# Reading a Helical Interface, One Substitution at a Time

Target, a four helix bundle protein: MNTFRDLLIWQKSMNLVTEIYQITNSFPKEEIYGLSSQIRRSSVSIPSNIAEGYGRDGNNDYLKFLNIAMSSLFEMQTQLEISFNLKYLSENRFNKINGESREIERMLSAFIRKIKARK

Starting binder, a two-helix minibinder: GKDEDEEEKELRKNLIKQSTLLIEFLNKEAKELKKAIRKHEKKKKKDGKKGFSEESEKEYKQMIEALKDAKRMVKLFERQKKKLKEEAE

The two are predicted to dock like this:
């Protein structure tokens, strides 16, 4: 069950978390317990659920955690777009982070499809 | 192969480093949440119920849940860091 691809998706998700923490340092202070906290928690949930599935023997258990990671990714993407619409980050920063999140989305989607096809 | 084994070892090493950094960020967040929670509780004790809005109580509840989440995630990433180190031995 453990593959180099699982670790690579996890590493990219961890990099995304680091970037989210960096950009939210610049968010308004009134967002400390609001949007800043919410997007940080959503971003951490992505690699957290990939890690929880890491080393699982059953495909159904692994798929469960990967699907939760995907849902967390969609939540983070929504919160990132809200942050951009509120003008908390530049268009260049938004496009970079959103693009990285879309790469992870494609990798997770392909991986989930591959695991489902093993049956 | 031989090149994949070396890349996997380097990836595992990087994940251990990233987990350590994230644990530090989460612990800092938890510390700030504890401070904010204590400040909110002191104000509530001093001002009584009339000094608090429905939005202020909702924010307080959110801080409590965020602190629980941060602590839970620290434990999870510490477990995963230990697992990665054991696999490297």
């Amino acid at each position: 069950m453990n593959t180099f691809r699982d670790l690579l998706i996890w590493q990219k998700s961890m990099n995304l978390v680091t970037e989210i923490y960096q950009i939210t340092n610049s968010f308004p202070k009134e967002e400390i317990y609001g949007l800043s906290s919410q997007i940080r928690r959503s971003s951490v949930s992505i690699p957290s659920n990939i890690a929880e599935g890491y080393g699982r023997d059953g495909n159904n258990d692994y798929l469960k955690f990967l699907n939760i990671a995907m849902s967390s990714l969609f939540e983070m993407q929504t919160q990132l777009e809200i942050s951009f619409n509120l003008k908390y980050l530049s268009e260049n920063r938004f496009n970079k982070i959103n693009g990285e999140s879309r790469e992870i989305e494609r990798m997770l989607s392909a991986f989930i499809r591959k695991i489902k096809a093993r049956k | 192969g031989k090149d994949e084994d070396e890349e996997e070892k380097e990836l595992r090493k990087n994940l251990i480093k990233q987990s350590t950094l994230l644990i530090e960020f989460l612990n800092k967040e938890a510390k700030e949440l504890k401070k904010a929670i204590r400040k909110h509780e002191k104000k509530k004790k001093k001002d009584g119920k009339k000094g608090f809005s429905e939005e202020s109580e909702k924010e307080y509840k959110q801080m409590i849940e965020a602190l629980k989440d941060a602590k839970r995630m620290v434990k999870l990433f510490e477990r995963q860091k230990k697992k990665l180190k054991e696999e490297a031995e």

The binder lays both of its helices against the target. On the target's side, one helical stretch supplies Phe4, Leu7, Trp10, Gln11, Met14 and Tyr21, and a second supplies Arg41, Val44, Ser48, Ala51, Glu52 and Tyr54. Tyr33 sits in a loop between the two. The surface is therefore mixed: greasy side chains run along the first stretch, while charged and small polar ones are scattered through the second.

Helix 1 of the binder follows the first stretch, with Leu11 and Leu15 near its beginning and Phe25 and Glu29 further along. Helix 2 covers much of the second stretch, and binder residues from both helices meet Tyr33.

The structures and binding outcomes below are all computed by a structure prediction model, not measured, and real binding may differ. Each variant is compared with the parent sequence, meaning the best design so far. A variant replaces the parent only when it is predicted to bind better.

## The early turns of helix 1

In the event of L15S, affinity for the target will probably decrease. In the parent sequence, the binder's Leu15 nestles among the target's Leu7, Trp10 and Gln11. The model does not settle on a clear placement for Ser15, so its new contacts cannot be read. A likely reason for the loss is that serine is small and polar, and offers little to a greasy leucine and tryptophan. The parent stays as it is.

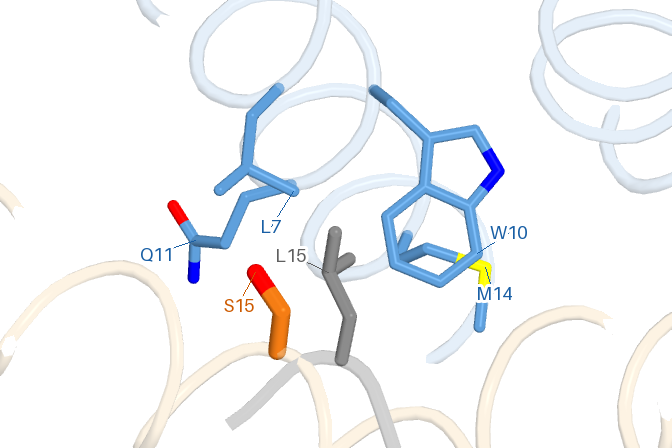
Close-up of L15S in the binder, with the old side chain in gray, the new one in orange and the target's Leu7, Trp10, Gln11 and Met14 in blue. Each close-up shows one of several predicted models, with close polar atoms joined by dashes; the discussion ignores those that don't recur across predictions.

Following the joint substitution S19Q, E59D and A66V, the target is expected to be bound worse than by the parent sequence. Ser19, on helix 1, only grazes the target's Met14. On helix 2, Glu59 rests against Tyr33, and Ala66 lies at the edge of Ser37 and Arg41. None of the three replacements gets a dependable placement, so the contacts do not explain the drop. Nor can it be assigned to any one of them. The parent is kept.

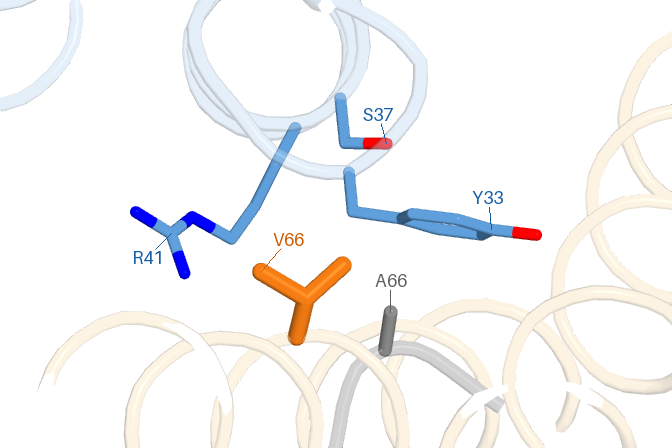
Close-up of A66V in the binder, near the target's Tyr33, Ser37 and Arg41.

One would expect the L11Q variant, compared with the parent sequence, to bind the target more weakly. Leu11 sits one helical turn before Leu15 and touches the target's Phe4, Leu7 and Gln11. Where Gln11 of the binder would go is unclear in the model. Glutamine is similar in length to leucine but polar, so the loss plausibly comes from placing an amide beside Phe4 and Leu7. The parent does not change.

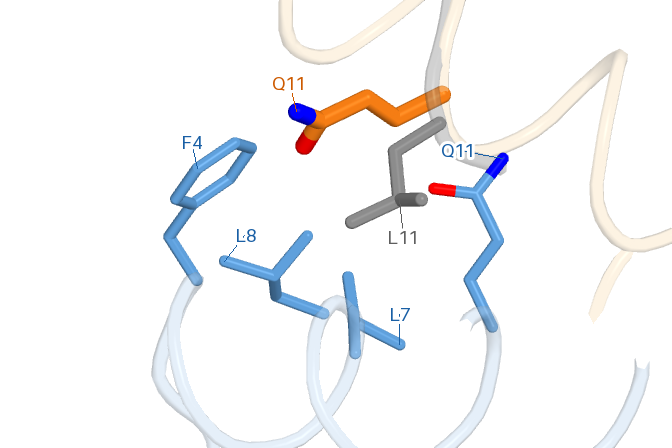
Close-up of L11Q in the binder, laid onto the earlier design's pose, with the target's Phe4, Leu7, Leu8 and Gln11.

## Around the target's Tyr21

The E29M variant will presumably show weaker binding than the parent sequence. Glu29 lies further along helix 1, where it hydrogen-bonds with the target's Tyr21. The model gives no reliable position for Met29. Methionine's side chain is nonpolar and cannot replace that hydrogen bond, which may account for the loss. Glu29 remains in the parent.

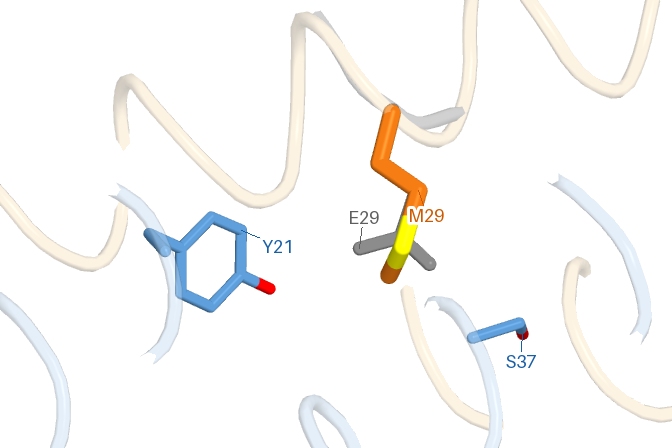
Close-up of E29M in the binder, laid onto the earlier design's pose, with the target's Tyr21 and Ser37.

The F25L variant of this binder is predicted to be a stronger binder than the parent sequence. Residue 25 is one turn before Glu29, and it too faces the target's Tyr21. Phe25 leans on that tyrosine, and so does Leu25. With the same partner before and after, the contacts do not show where the gain comes from. They do suggest that Tyr21 needs no aromatic partner here, only a nonpolar one. F25L is carried forward into the new parent.

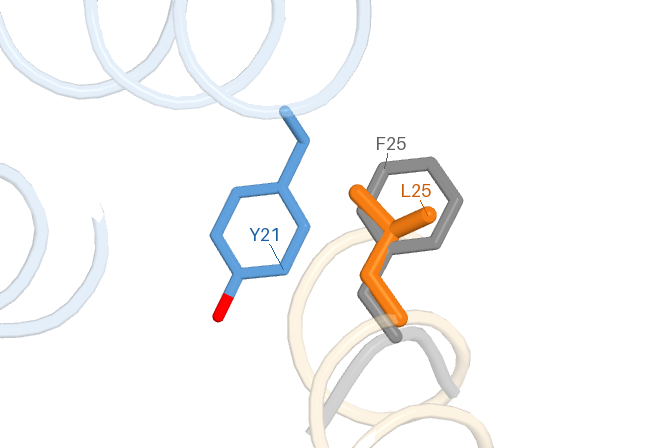
Close-up of F25L in the binder, facing the target's Tyr21.

## The face of helix 2

Per the modelling, L76V appears to boost binding. Position 76 is on helix 2, where Leu76 lies against the target's Ser48 and Glu52. Val76 meets the same two residues, so the list of contacts leaves the improvement unexplained. Perhaps the shorter nonpolar side chain simply fits better beside a small serine. L76V joins F25L in the parent sequence.

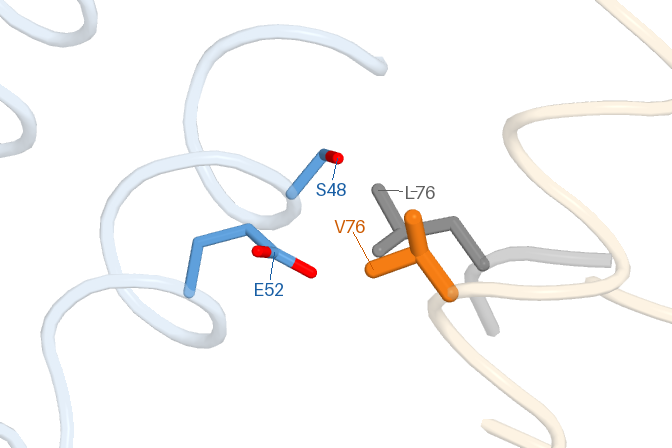
Close-up of L76V in the binder, beside the target's Ser48 and Glu52.

In the event of M63A, affinity for the target will probably decrease. Met63, nearer the start of helix 2, covers part of the target's Tyr33. Ala63 still touches that ring, but elsewhere the binder's Leu22 loses its contact with the target's Val44. Alanine is much smaller than methionine, so it probably covers less of the tyrosine. The parent keeps Met63.

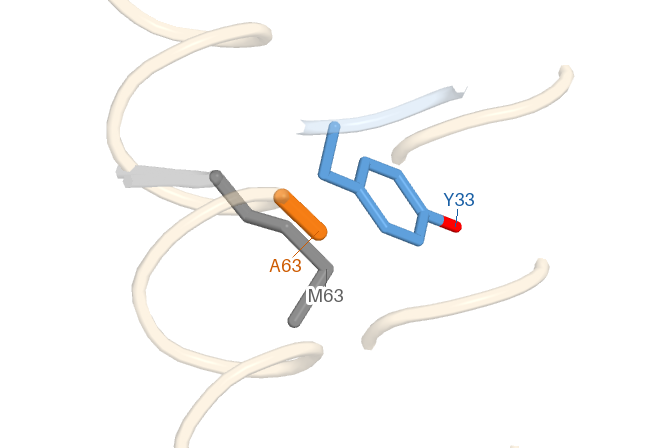
Close-up of M63A in the binder, against the target's Tyr33.

## Leucines and charges along the two helices

Following the combined substitution L11A, L15H and S19A, the target is expected to be bound far worse than by the parent sequence. Leu11 touches the target's Phe4, Leu7, Leu8 and Gln11, and Leu15 fills the space by Leu7, Trp10 and Gln11. Ser19 merely brushes Met14. None of the new side chains can be placed with confidence. Trading two leucines for a smaller residue and a polar one probably strips greasy contact from this end, though the shares of the three cannot be separated. The parent is unchanged.

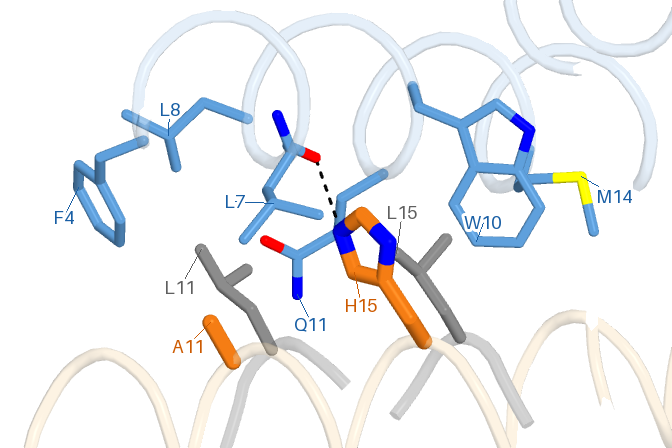
Close-up of L11A and L15H in the binder, with the target's Phe4, Leu7, Leu8, Trp10, Gln11 and Met14.

One would expect the variant with E29Y, D69E and R79A, compared with the parent sequence, to bind the target much more weakly. All three positions carry polar contacts: Glu29 hydrogen-bonds with the target's Tyr21, Asp69 forms a salt bridge with Arg41, and Arg79 forms one with Glu52. The model leaves all three replacements without a trustworthy position. R79A certainly removes a charge that Glu52 could pair with, but the combination does not reveal which substitution matters most. The parent stands.

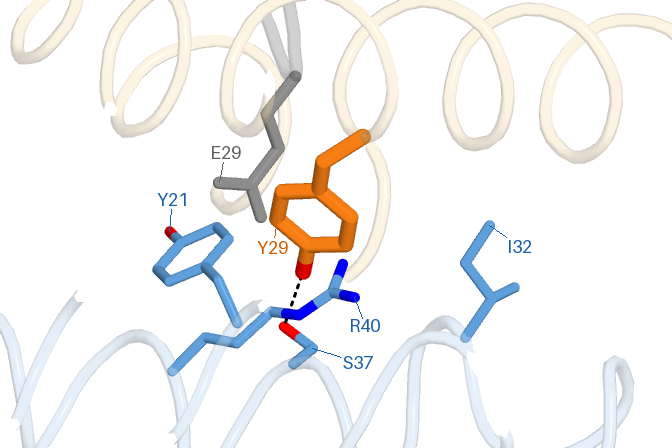
Close-up of E29Y in the binder, with the target's Tyr21, Ile32, Ser37 and Arg40.

The variant with E29Y alone will presumably show far weaker binding than the parent sequence. It isolates one member of the previous trio, and by itself it is enough for a large predicted loss. What D69E and R79A contribute therefore remains open. Tyr29 has no dependable placement. Tyrosine can form hydrogen bonds, but it is bulky and lacks glutamate's negative charge, and either difference could be the cause. Glu29 stays in the parent.

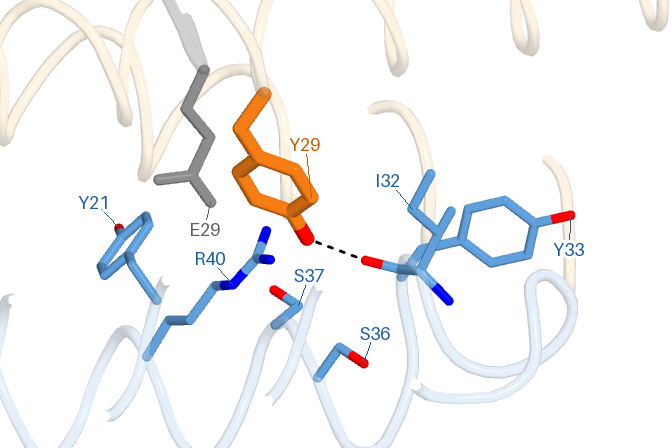
Close-up of E29Y in the binder, with the target's Tyr21, Ile32, Tyr33, Ser36, Ser37 and Arg40.

## The middle of both helices

The variant combining L22V, E29D and M73F is predicted to be a far stronger binder than the parent sequence. On helix 1, Leu22 touches the target's Met14, Val17 and Val44, and Val22 keeps the first two. Asp29 holds the hydrogen bond to Tyr21, also rests against that ring, and adds a salt bridge with Arg40. On helix 2, Met73 meets Val44 and Ser45, and Phe73 reaches Ser48 as well. The binder's Gln18 also gains a hydrogen bond to the backbone of the target's Gln11. The added contacts fit the gain, but no single substitution can claim it. All three enter the parent.

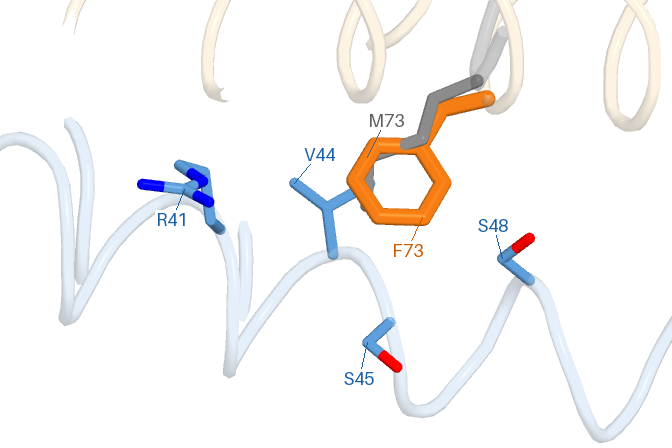
Close-up of M73F in the binder, with the target's Arg41, Val44, Ser45 and Ser48.

Per the modelling, Q18D, L21I and V22Q together appear to compromise binding severely. Gln18 hydrogen-bonds with the target's Asn15 and with the backbone of Gln11, and also touches Met14. Leu21 is only just within reach of Thr18, while Val22 sits against Met14 and Val17. No replacement is placed reliably. V22Q sets a polar side chain against two nonpolar ones, which may contribute, but the three effects remain tangled. The parent is retained.

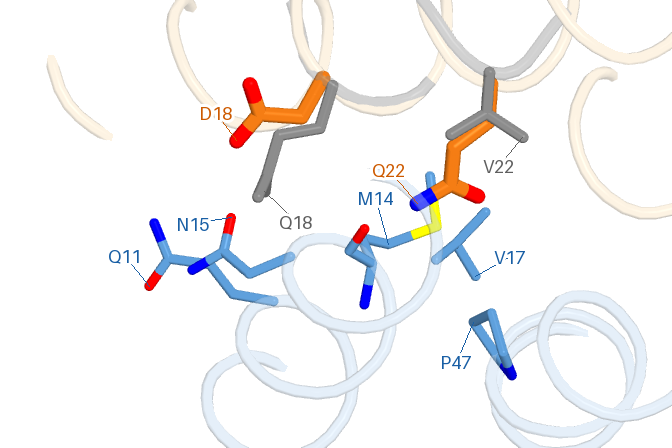
Close-up of Q18D and V22Q in the binder, laid onto the earlier design's pose, with the target's Gln11, Met14, Asn15, Val17 and Pro47.

## Returning to contacts at both ends

In the event of L11A, affinity for the target will probably stay put. Ala11 keeps only Leu7 of the four target residues that Leu11 touches, and the binder's Leu84 loses Trp10. In partial exchange, the binder's Asn14 gains a hydrogen bond with the target's Gln11. Alanine is smaller but still nonpolar, which may be why it is tolerated where glutamine is not, although L11Q was judged on an earlier parent. With no gain predicted, Leu11 stays.

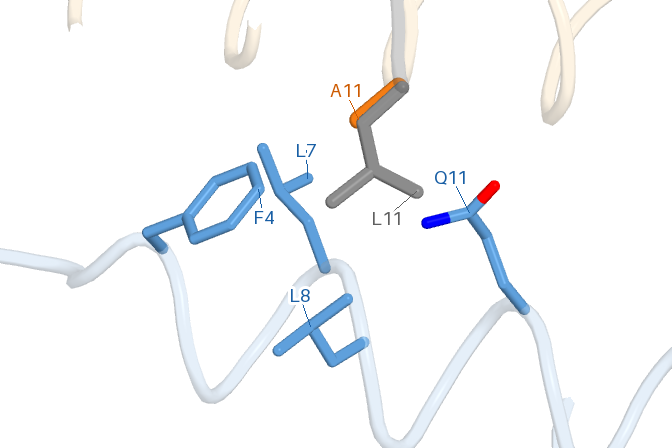
Close-up of L11A in the binder, with the target's Phe4, Leu7, Leu8 and Gln11.

Following R12E, L25V and M63L together, the target is expected to be bound far worse than by the parent sequence. Arg12 lies against the target's Leu7, which Glu12 hardly reaches. Val25 still meets Tyr21, and Leu63 still meets Tyr33. The losses lie elsewhere: the binder's Leu33 and Glu59 let go of Tyr33, and Gln18 gives up its hydrogen bond to the backbone of Gln11. Thinner cover over Tyr33 may be part of the cause, but the trio hides which substitution is responsible. The parent is unaltered.

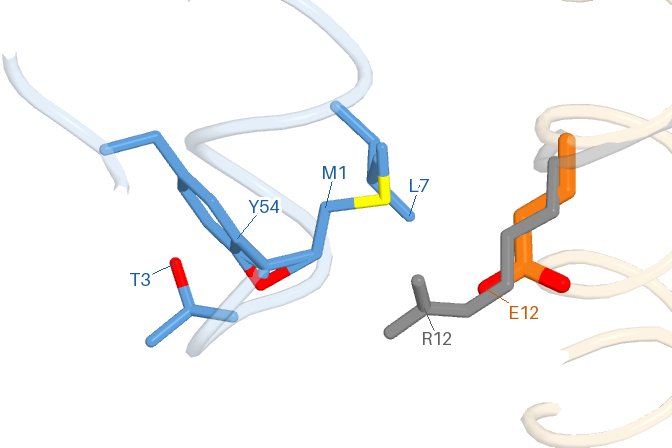
Close-up of R12E in the binder, with the target's Met1, Thr3, Leu7 and Tyr54.

One would expect the variant with L25I, D29Q and F73Y, compared with the parent sequence, to bind the target far more weakly. Leu25 and Asp29 both work on Tyr21, and Asp29 also pairs with Arg40. Phe73 covers Val44, Ser45 and Ser48. The new side chains have no settled positions. Glutamine has no charge, so D29Q must give up the salt bridge with Arg40. That is a plausible part of the loss, not a proven one. The parent holds.

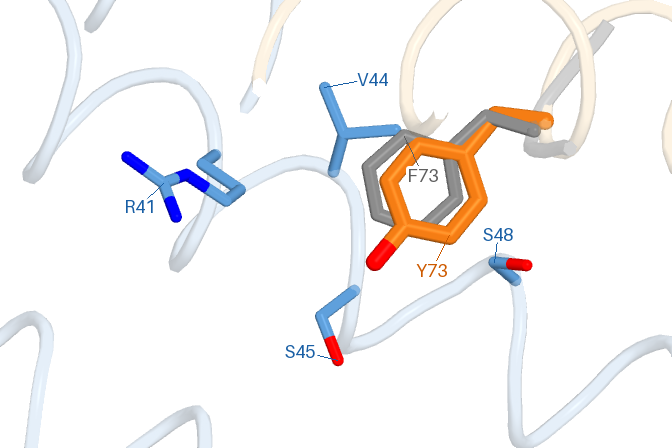
Close-up of F73Y in the binder, with the target's Arg41, Val44, Ser45 and Ser48.

The Q80L variant will presumably show binding on par with the parent sequence. On helix 2, Gln80 touches the target's Trp10 and Ala51 and hydrogen-bonds to the backbone of Ala51. Leu80 keeps both neighbors but cannot form that bond. Meanwhile, the binder's Lys83 and Glu87 gain contact with Tyr54, and Val22 loses Val17. Gains and losses may roughly cancel. Gln80 stays in place.

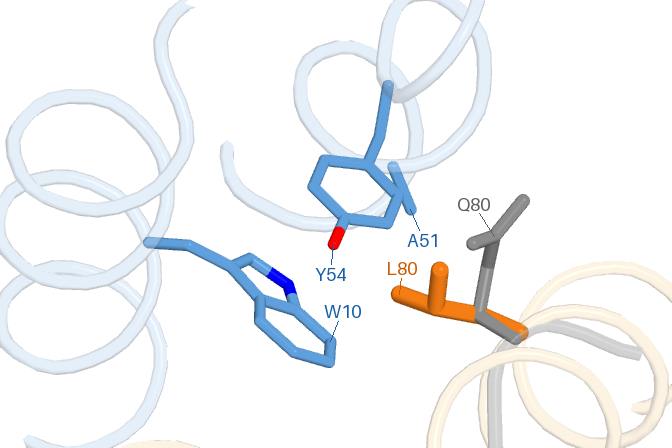
Close-up of Q80L in the binder, with the target's Trp10, Ala51 and Tyr54.

## The assembled interface

The best design overall carries five substitutions relative to the start: L22V, F25L, E29D, M73F and L76V. It is predicted to bind far better than the starting sequence.

Best binder sequence: GKDEDEEEKELRKNLIKQSTLVIELLNKDAKELKKAIRKHEKKKKKDGKKGFSEESEKEYKQMIEALKDAKRFVKVFERQKKKLKEEAE

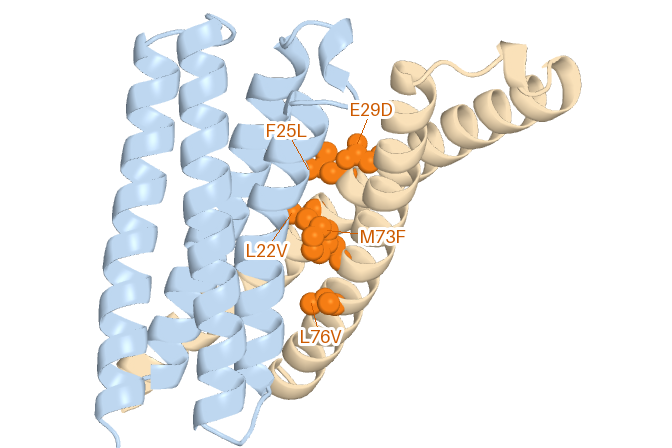
The whole final complex, with the target in pale blue, the binder in pale orange and the side chains that differ from the start shown as orange spheres.

## What this target wants from a binder

The predictions favor a nonpolar edge on early helix 1, facing the target's Phe4, Leu7 and Trp10. Position 15 is best left as leucine: serine costs affinity, and histidine appears only in a losing combination. Position 11 should be nonpolar, but its size seems negotiable, since alanine alone is neutral and glutamine is not.

Near Tyr21 and Arg40, position 29 wants an acid. Methionine and tyrosine each lose on their own, and glutamine loses in company. Aspartate arrives with a large gain, though one shared with L22V and M73F. Leucine is favored at position 25, while valine and isoleucine there are seen only in losing combinations.

On helix 2, methionine at position 63 suits Tyr33 better than alanine does, and valine at position 76 is preferred to leucine. Phenylalanine at position 73 belongs to the most successful combination, so its own share is unknown. Position 80 accepts glutamine or leucine equally well. The salt bridges from Asp69 to Arg41 and from Arg79 to Glu52 look sensible to keep, but neither has been tested alone.

What the predictions advise against is polar side chains facing the Leu7 and Trp10 patch, and the loss of negative charge beside Tyr21 and Arg40.